Biochemist: The target is translation initiation factor IF-1: MNAFTAEGTVTDCLRSATFRVELTNGHTVLAHLSGRVRKNYIKVMLGDRVQVELSPYDLTKGRITYRFRT

The starting binder is an antibody Fv: VH: EVQLVESGGGLVQPGGSLRLSCAASGFTVSDYLMNWVRQAPGKGLEWVGQIKPKWLSSTTHYAESVKGRFTISRDDSKNSLYLQMNSLKTEDTAVYYCARQAIGDDYDYYYWGQGTTVTVSS VL: DIVMTQTPLSLSVTPGQPASISCKSSQSVEDDGVFTFLNWVLQKPGQSPQRLIYEASIRDSGVPDRFSGSGSGTDFTLKISRVEAEDVGVYYCMQEYEPLTFGQGTKLEIK

Computed backbone of the complex, before any changes:
């Protein structure tokens, strides 16, 4: 996947380790934890700031690749 | 209400050029991923190409069958999408649709226009 | 490009009977097994295409619940539990994983 990256805030935690993320531009995407985030046991919770790698051909979907620590 | 209206189709000879337009209303075209899809007479749907929203630098991608001959552009002041078709071939004969991809907001639907017909014939 | 192969290419169904359409992709259209970039699109006679199902199994708003999608990886199915006259048209599977490709279409007719 040739990714476009964006930042956002987790606005909902959904079943099956998926999340609704509001990007800084106001758009909402559904995102799952990337393999790297899962492998490192990084927990993502409501209100967390995250980096999302968008699907290049379906911009409603992405992967959470980083959780910011602020 | 979201609407997409294609225009500019017509009859053109092989090797010719034609520019299709897609006028959008009910949404800001530069905020969405926009696709061109075509359908040859009696055949199925074939993706032609896309343009990314402005916040993703309006990057374009094309199907291999049209790469180098077709160019997608957008005019934000007219809220319109364009398909410039050059070096046309008979196999480019089709109804051409513009389509808006969903982006995961409250109106998360895939919208299609009515299509405009391009005929490439000697 | 990911090739999408539909079977059957034509289907004639008695009203009220079920219908089933298969779609197979030449490679996975899933992202880490979590998101499935598989859609079903219907083009009714004389109309523009309309999306029915996304994420392999989620119906768009306003799509009757007699339509259901299933499958994973490379094998997907659209089922109509009880075909009605308004369901006539050509059904396409469409993937949006890399980049966009459609199946050949399945024409549904009423017997």
């Amino acid at each position: 996947m040739n990714a476009f990256t964006a930042e956002g805030t987790v606005t909902d935690c959904l079943r099956s380790a998926t999340f609704r993320v509001e990007l800084t531009n106001g758009h909402t995407v559904l995102a799952h934890l990337s393999g790297r985030v899962r492998k490192n046991y990084i927990k993502v919770m409501l209100g967390d700031r995250v980096q999302v790698e968008l699907s290049p051909y379906d911009l409603t979907k992405g992967r959470i690749t980083y959780r910011f620590r602020t | 209400e979201v609407q997409l209206v294609e225009s500019g189709g017509g009859l053109v000879q092989p090797g010719g050029s034609l520019r299709l337009s897609c006028a959008a209303s009910g949404f800001t075209v530069s905020d969405y991923l926009m696709n061109w899809v075509r359908q040859a007479p009696g055949k199925g749907l074939e993706w032609v190409g896309q343009i990314k929203p402005k916040w993703l630098s309006s990057t374009t991608h094309y199907a291999e069958s049209v790469k180098g001959r077709f160019t997608i552009s957008r005019d934000d002041s007219k809220n319109s999408l364009y398909l410039q078709m050059n070096s046309l071939k008979t196999e480019d004969t089709a109804v051409y649709y513009c389509a808006r991809q969903a982006i995961g907001d409250d109106y998360d639907y895939y919208y299609w226009g009515q299509g405009t017909t391009v005929t490439v014939s000697s | 490009d990911i090739v999408m192969t539909q079977t059957p290419l034509s289907l004639s169904v008695t009203p009220g009977q079920p219908a089933s359409i298969s779609c197979k992709s030449s490679q996975s259209v899933e992202d880490d097994g979590v998101f499935t970039f598989l859609n079903w699109v219907l083009q009714k006679p004389g109309q523009s295409p309309q999306r029915l199902i996304y994420e392999a199994s989620i119906r768009d708003s306003g799509v009757p619940d007699r339509f259901s999608g299933s499958g994973s990886g490379t094998d997907f199915t659209l089922k109509i539990s009880r075909v009605e006259a308004e369901d006539v048209g050509v059904y396409y599977c469409m993937q949006e994983y890399e980049p966009l490709t459609f199946g050949q279409g399945t024409k549904l007719e009423i017997k």

Where do they meet?

Structural biologist: VH covers target residues F4, L23, H27, L54 and L59, while VL lies against L30 to H32, K61 and R63. Both reach the loop carrying Y57 and D58. Numbering is sequential along each chain, rather than by an antibody scheme; binder residues carry VH or VL, and the rest are the target's. Every structure and binding effect here is computed, not measured.

Biochemist: The starting design is our template, meaning the best so far. The first trial pairs VH L56→V, where leucine touches F4 and L59, with VL F35→Y, where phenylalanine lies against T18, L30, A31, H32 and K61. Does it bind more tightly?

Structural biologist: No; predicted binding is far weaker. No reliable pose emerges, so neither replacement can be singled out.

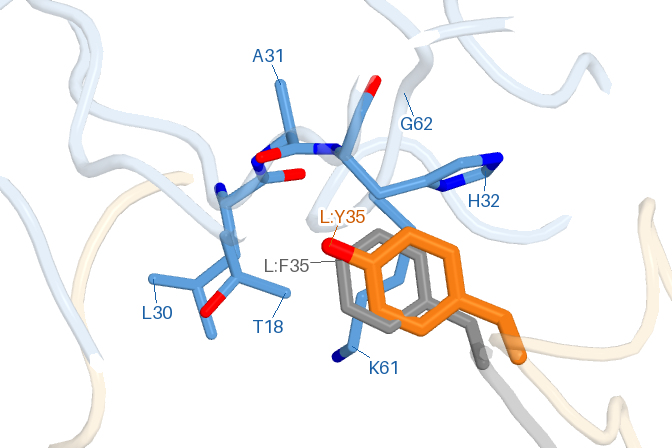
VL F35→Y beside T18, L30 to H32 and K61, with the old side chain gray, the new orange and target residues blue. Throughout, dashed lines are the polar contacts of just the one model drawn; the text counts only contacts that most of the models share.

Biochemist: Is VH L56→I alone, at that CDR-H2 contact with F4 and L59, an improvement?

Structural biologist: No, a predicted regression, without a dependable pose. Isoleucine, like valine, branches near the backbone, which may fit poorly here.

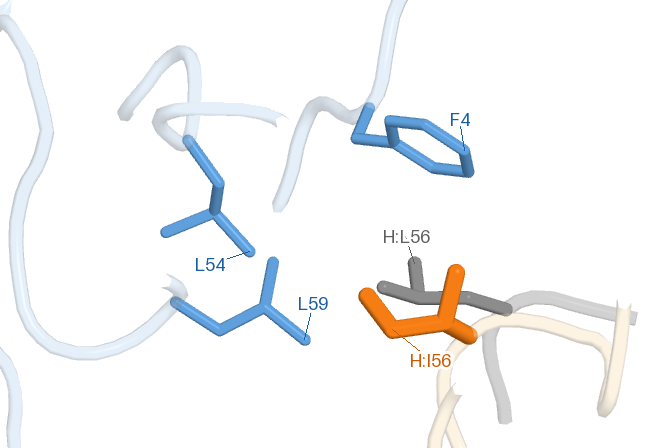
VH L56→I near F4, L54 and L59.

Biochemist: VH D108 in CDR-H3 makes no consistent target contact. Would VH D108→S make a poorer binder?

Structural biologist: No, it is predicted to be about as good. Serine finds no lasting contact either, which probably explains it. The template stays.

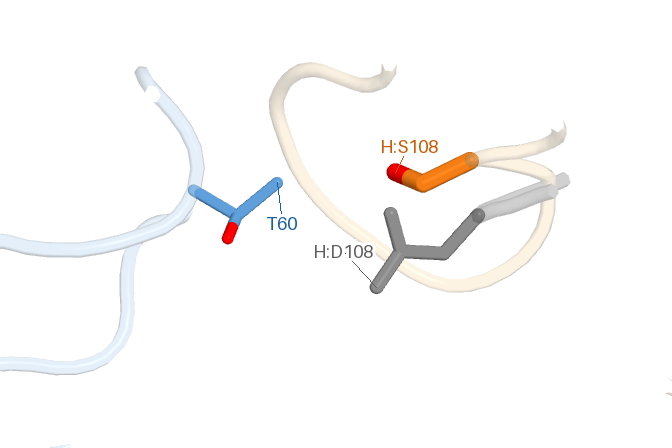
VH D108→S, shown with T60.

Biochemist: VH Q101 in CDR-H3 hydrogen-bonds to the Y57 backbone. Does VH Q101→V hurt?

Structural biologist: Yes, it badly hurts predicted binding, and the pose is uncertain. Valine's short, nonpolar side chain may be ill suited to this polar spot.

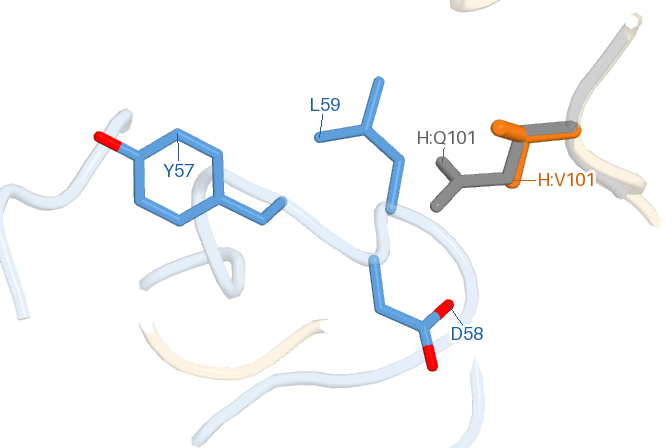
VH Q101→V laid onto the template's pose, beside Y57, D58 and L59.

Biochemist: VH Q101→H replaces that same glutamine, together with VL E96→L in CDR-L3, where glutamate sits near the similarly charged D58. The effect?

Structural biologist: Positive, by prediction, and this becomes the template. Histidine rests against D58, and leucine against Y57 and D58. New packing or reduced repulsion could contribute; the trial cannot separate them.

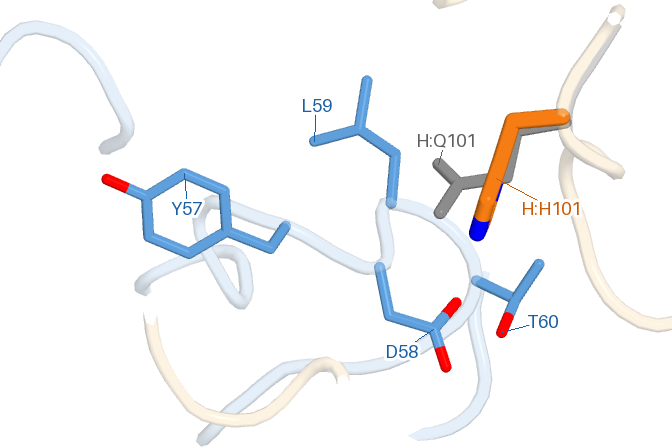
VH Q101→H beside Y57 to T60.

Biochemist: VH W55 in CDR-H2 covers L23, N25, H27 and L54. Does VH W55→T bind more tightly?

Structural biologist: No; modelled binding is weaker. Threonine only grazes N25, and VL F35 loses T18. The patch probably needs a broad side chain to cover it.

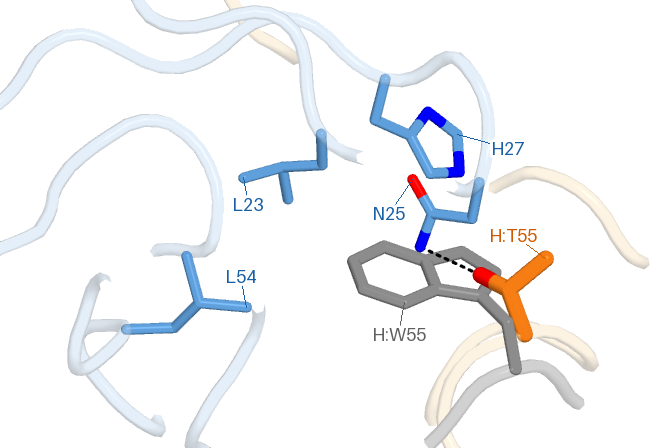
VH W55→T with L23, N25, H27 and L54.

Biochemist: VL D32 in CDR-L1 touches the target's H32. Is VL D32→E an improvement?

Structural biologist: Yes, a predicted improvement, and it carries forward. Glutamate keeps that contact and hydrogen-bonds to the backbone of G35, in a helix. Its extra methylene probably supplies the reach.

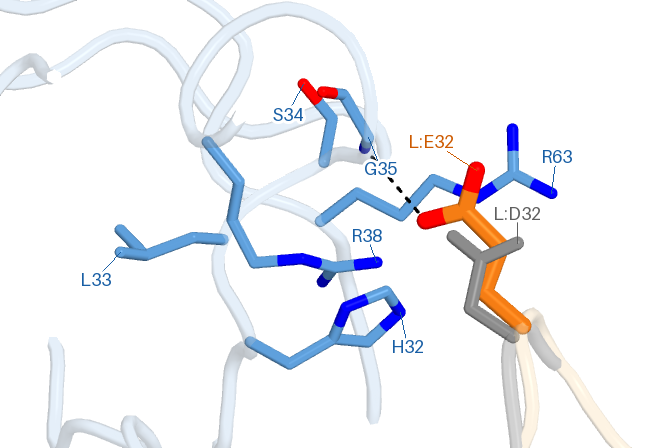
VL D32→E near the target's H32, G35 and R63.

Biochemist: Suppose VL F35→M replaces the CDR-L1 ring lying on T18, L30 to H32 and K61. A poorer binder?

Structural biologist: Yes, a poorer one is predicted. Methionine keeps those partners except T18, and contacts shift elsewhere. A flexible chain may cover these strands less well than a flat ring.

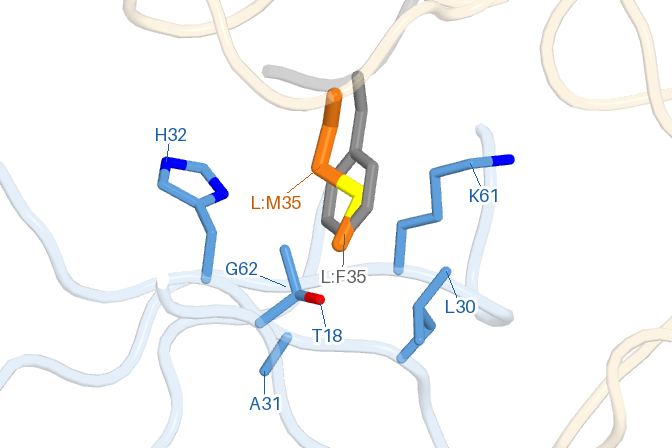
VL F35→M against T18, L30 to H32 and K61.

Biochemist: VH L33 in CDR-H1 and VH P53 in CDR-H2 both touch L59, while VL E32 reaches H32 and G35. Does combining VH L33→I, VH P53→S and VL E32→D hurt?

Structural biologist: Yes, predicted binding falls sharply, with no trustworthy pose. Shortening the glutamate undoes a favorable replacement, and packing around L59 may suffer too, but their shares are unknown.

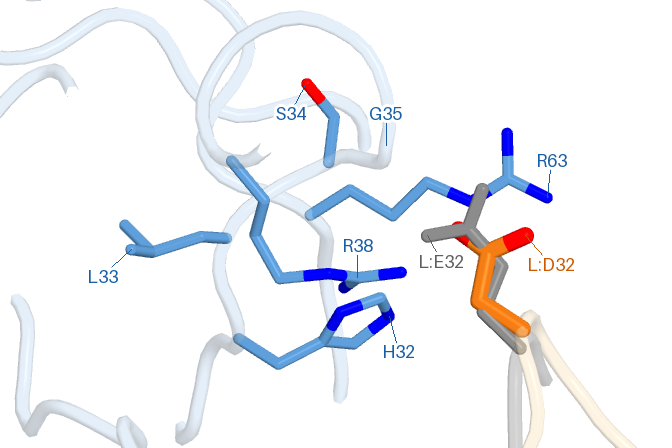
VL E32→D near the target's H32, G35 and R63.

Biochemist: Take VH L33→V at L59, VL V34→L at H32, and VL F35→R on the strand patch around L30. Their effect?

Structural biologist: Strongly negative in the prediction, and no convincing pose appears. Burying arginine's charge where phenylalanine sat could be costly, though either other replacement may matter.

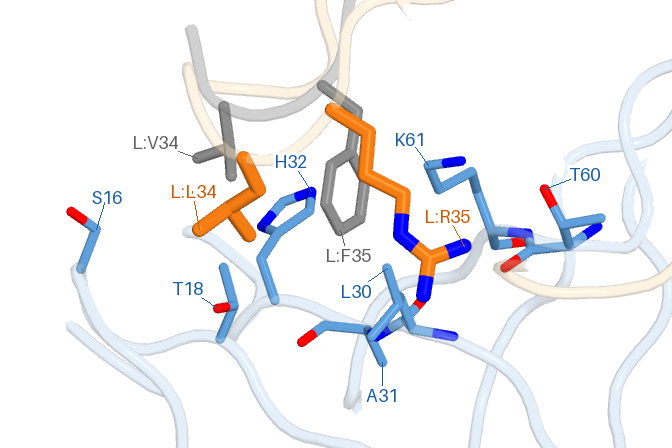
VL F35→R and VL V34→L laid onto the template's pose, near T18, L30, H32 and K61.

Biochemist: VL F37 touches S55, D58 and K61, VL E55 forms a salt bridge with K61, and VL L100 contacts Y57. Do VL F37→M, VL E55→D and VL L100→T together tighten binding?

Structural biologist: No; it is predicted to weaken. Methionine loses S55, aspartate keeps the bridge but sits near the negative D58, and threonine only brushes Y57. Thinner packing and repulsion plausibly outweigh contacts gained elsewhere.

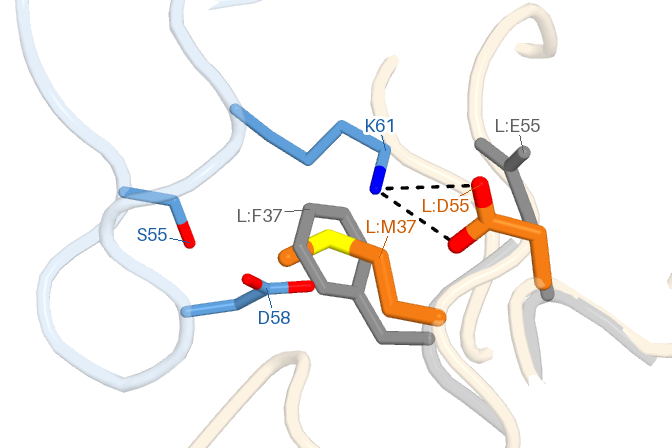
VL F37→M and VL E55→D with S55, D58 and K61.

Biochemist: Consider VH L33→I at L59, VL F35→L on the strand patch, and VL Y97→F, where tyrosine skims Y57 and R63. An improvement?

Structural biologist: No, a large predicted regression. Isoleucine keeps L59, leucine loses T18, and phenylalanine skims only Y57. VH gains contacts at H27 and T28, but VH Q50 and VL L100 leave Y57, and VH L56 leaves L54. The interface may be shifting, with no single replacement clearly responsible.

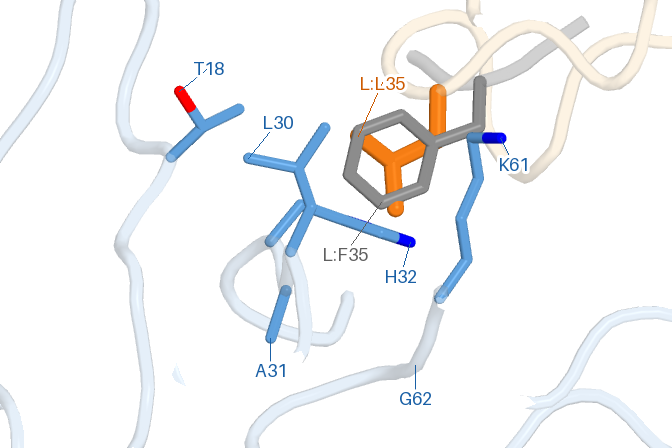
VL F35→L against T18, L30 to H32 and K61.

Biochemist: In the template, VH Q50 and VL L100 touch Y57, and VL L96 touches D58. Would VH Q50→T, VL L96→E and VL L100→P make a poorer binder?

Structural biologist: No, a better one by prediction, and all three enter the template. Threonine hardly reaches Y57, but proline lies against it, joined by VH L33 and framework VH W47. VH I103 regains H27, while VH D105 loses T28. Better enclosure of Y57 may outweigh returning a negative charge beside D58.

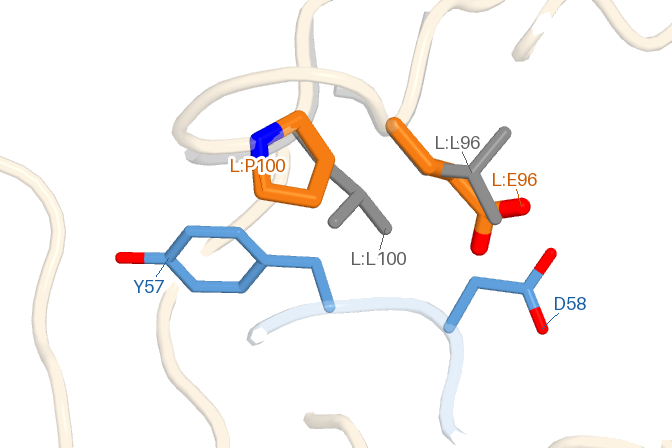
VL L96→E and VL L100→P beside Y57 and D58.

Biochemist: VH A102 grazes T60; VL D31 hydrogen-bonds to H32 and forms a salt bridge with R63. What is the effect of VH A102→L with VL D31→N?

Structural biologist: Negative, as modelled. Leucine only brushes L59 and T60. Asparagine touches H32 but loses the hydrogen bond and bridge. VL E32 picks up R63, while VL E55 loses its bridge to K61. Removing the charge is a plausible cause, though not isolated.

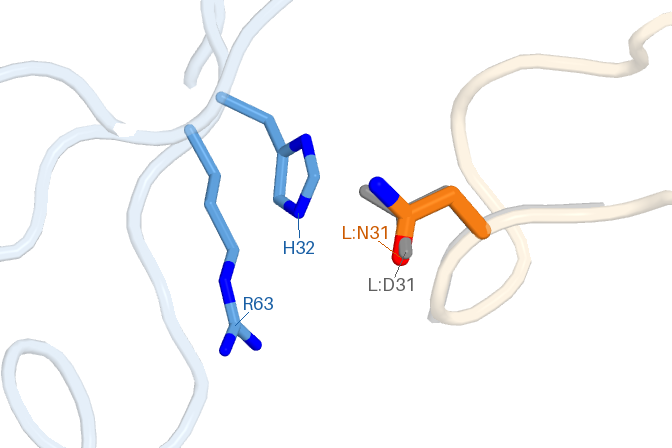
VL D31→N with H32 and R63.

Biochemist: VH T50 skims Y57, and VH I103 rests on H27. Does VH T50→Q with VH I103→Q bind more tightly?

Structural biologist: No, predicted binding is essentially unchanged, so the template stays. VH Q50 recovers packing against Y57, while VH Q103 only grazes H27 and T60. The effects may cancel, or both be small.

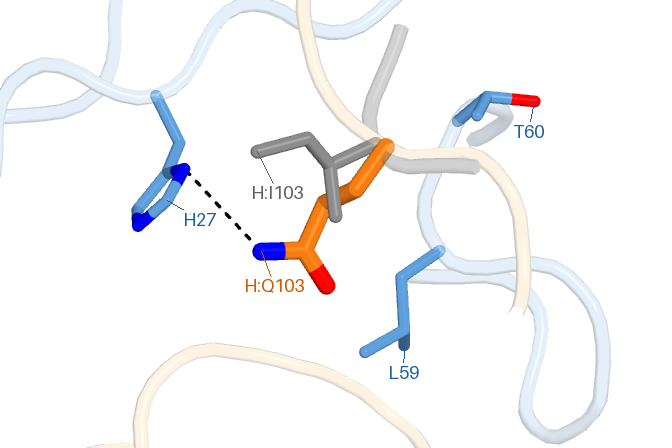
VH I103→Q near H27, L59 and T60.

Biochemist: VH G104 in CDR-H3 lightly touches T28 and T60. Is VH G104→D an improvement?

Structural biologist: No; predicted binding is neither better nor worse, and glycine stays. Aspartate hydrogen-bonds to H27 and the T28 backbone, and VH D105 gains R20 and T28. Those contacts may merely repay the cost of shedding water.

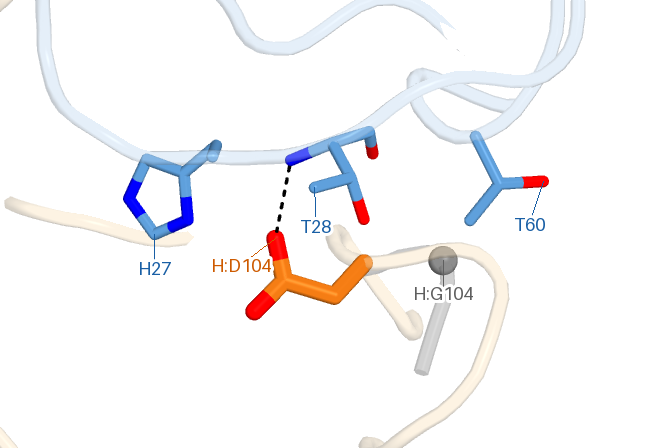
VH G104→D with H27, T28 and T60.

Biochemist: Suppose VH W55→L replaces the tryptophan over L23, N25, H27 and L54. A poorer binder?

Structural biologist: Yes, a poorer one in the prediction. Leucine retains only N25. Taken with threonine, this suggests that the ring's breadth matters beyond hydrophobicity.

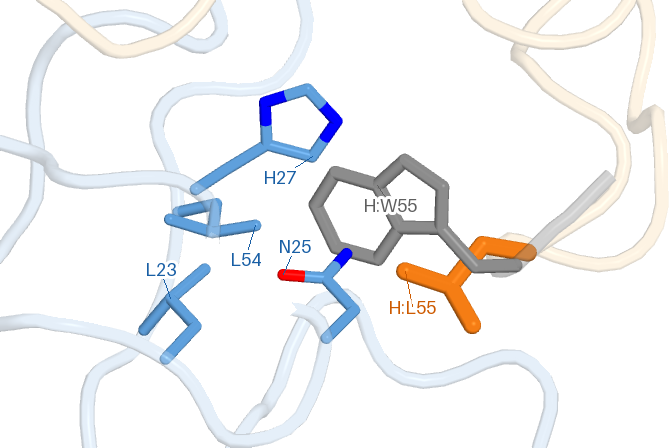
VH W55→L with L23, N25, H27 and L54.

Biochemist: Which design ranks best overall?

Structural biologist: The template carrying VH Q50→T, VH Q101→H, VL D32→E and VL L100→P, with VL E96 back as it began. Its predicted binding is far better than the starting design's, and its interface is modelled with confidence.

Its sequence is: VH: EVQLVESGGGLVQPGGSLRLSCAASGFTVSDYLMNWVRQAPGKGLEWVGTIKPKWLSSTTHYAESVKGRFTISRDDSKNSLYLQMNSLKTEDTAVYYCARHAIGDDYDYYYWGQGTTVTVSS VL: DIVMTQTPLSLSVTPGQPASISCKSSQSVEDEGVFTFLNWVLQKPGQSPQRLIYEASIRDSGVPDRFSGSGSGTDFTLKISRVEAEDVGVYYCMQEYEPPTFGQGTKLEIK

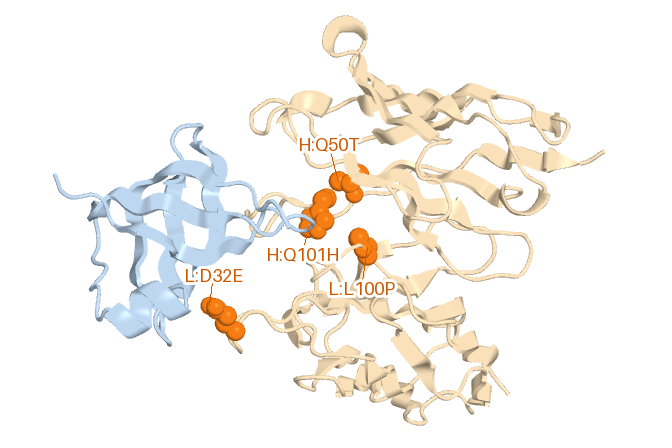
The final complex, target pale blue and binder pale orange, with side chains that differ from the start as orange spheres.

Biochemist: So what does this target want from a binder?

Structural biologist: The predictions favor two aromatic anchors: tryptophan at VH 55 over L23, N25, H27 and L54, and phenylalanine at VL 35 across the strands around L30. They prefer leucine at VH 56 beside F4 and L59, and glutamate at VL 32, long enough to reach G35.

From combined replacements, and so less certainly, they favor histidine at VH 101 against D58, aspartate at VL 31 facing R63, and a snug enclosure of Y57 that includes VL P100 and VH L33. VL F37 and VL E55 also look worth keeping beside K61.

They argue against shrinking either anchor, branching near the backbone at VH 56, or placing valine at VH 101. Extra hydrogen bonds, as at VH 104, need not improve predicted binding.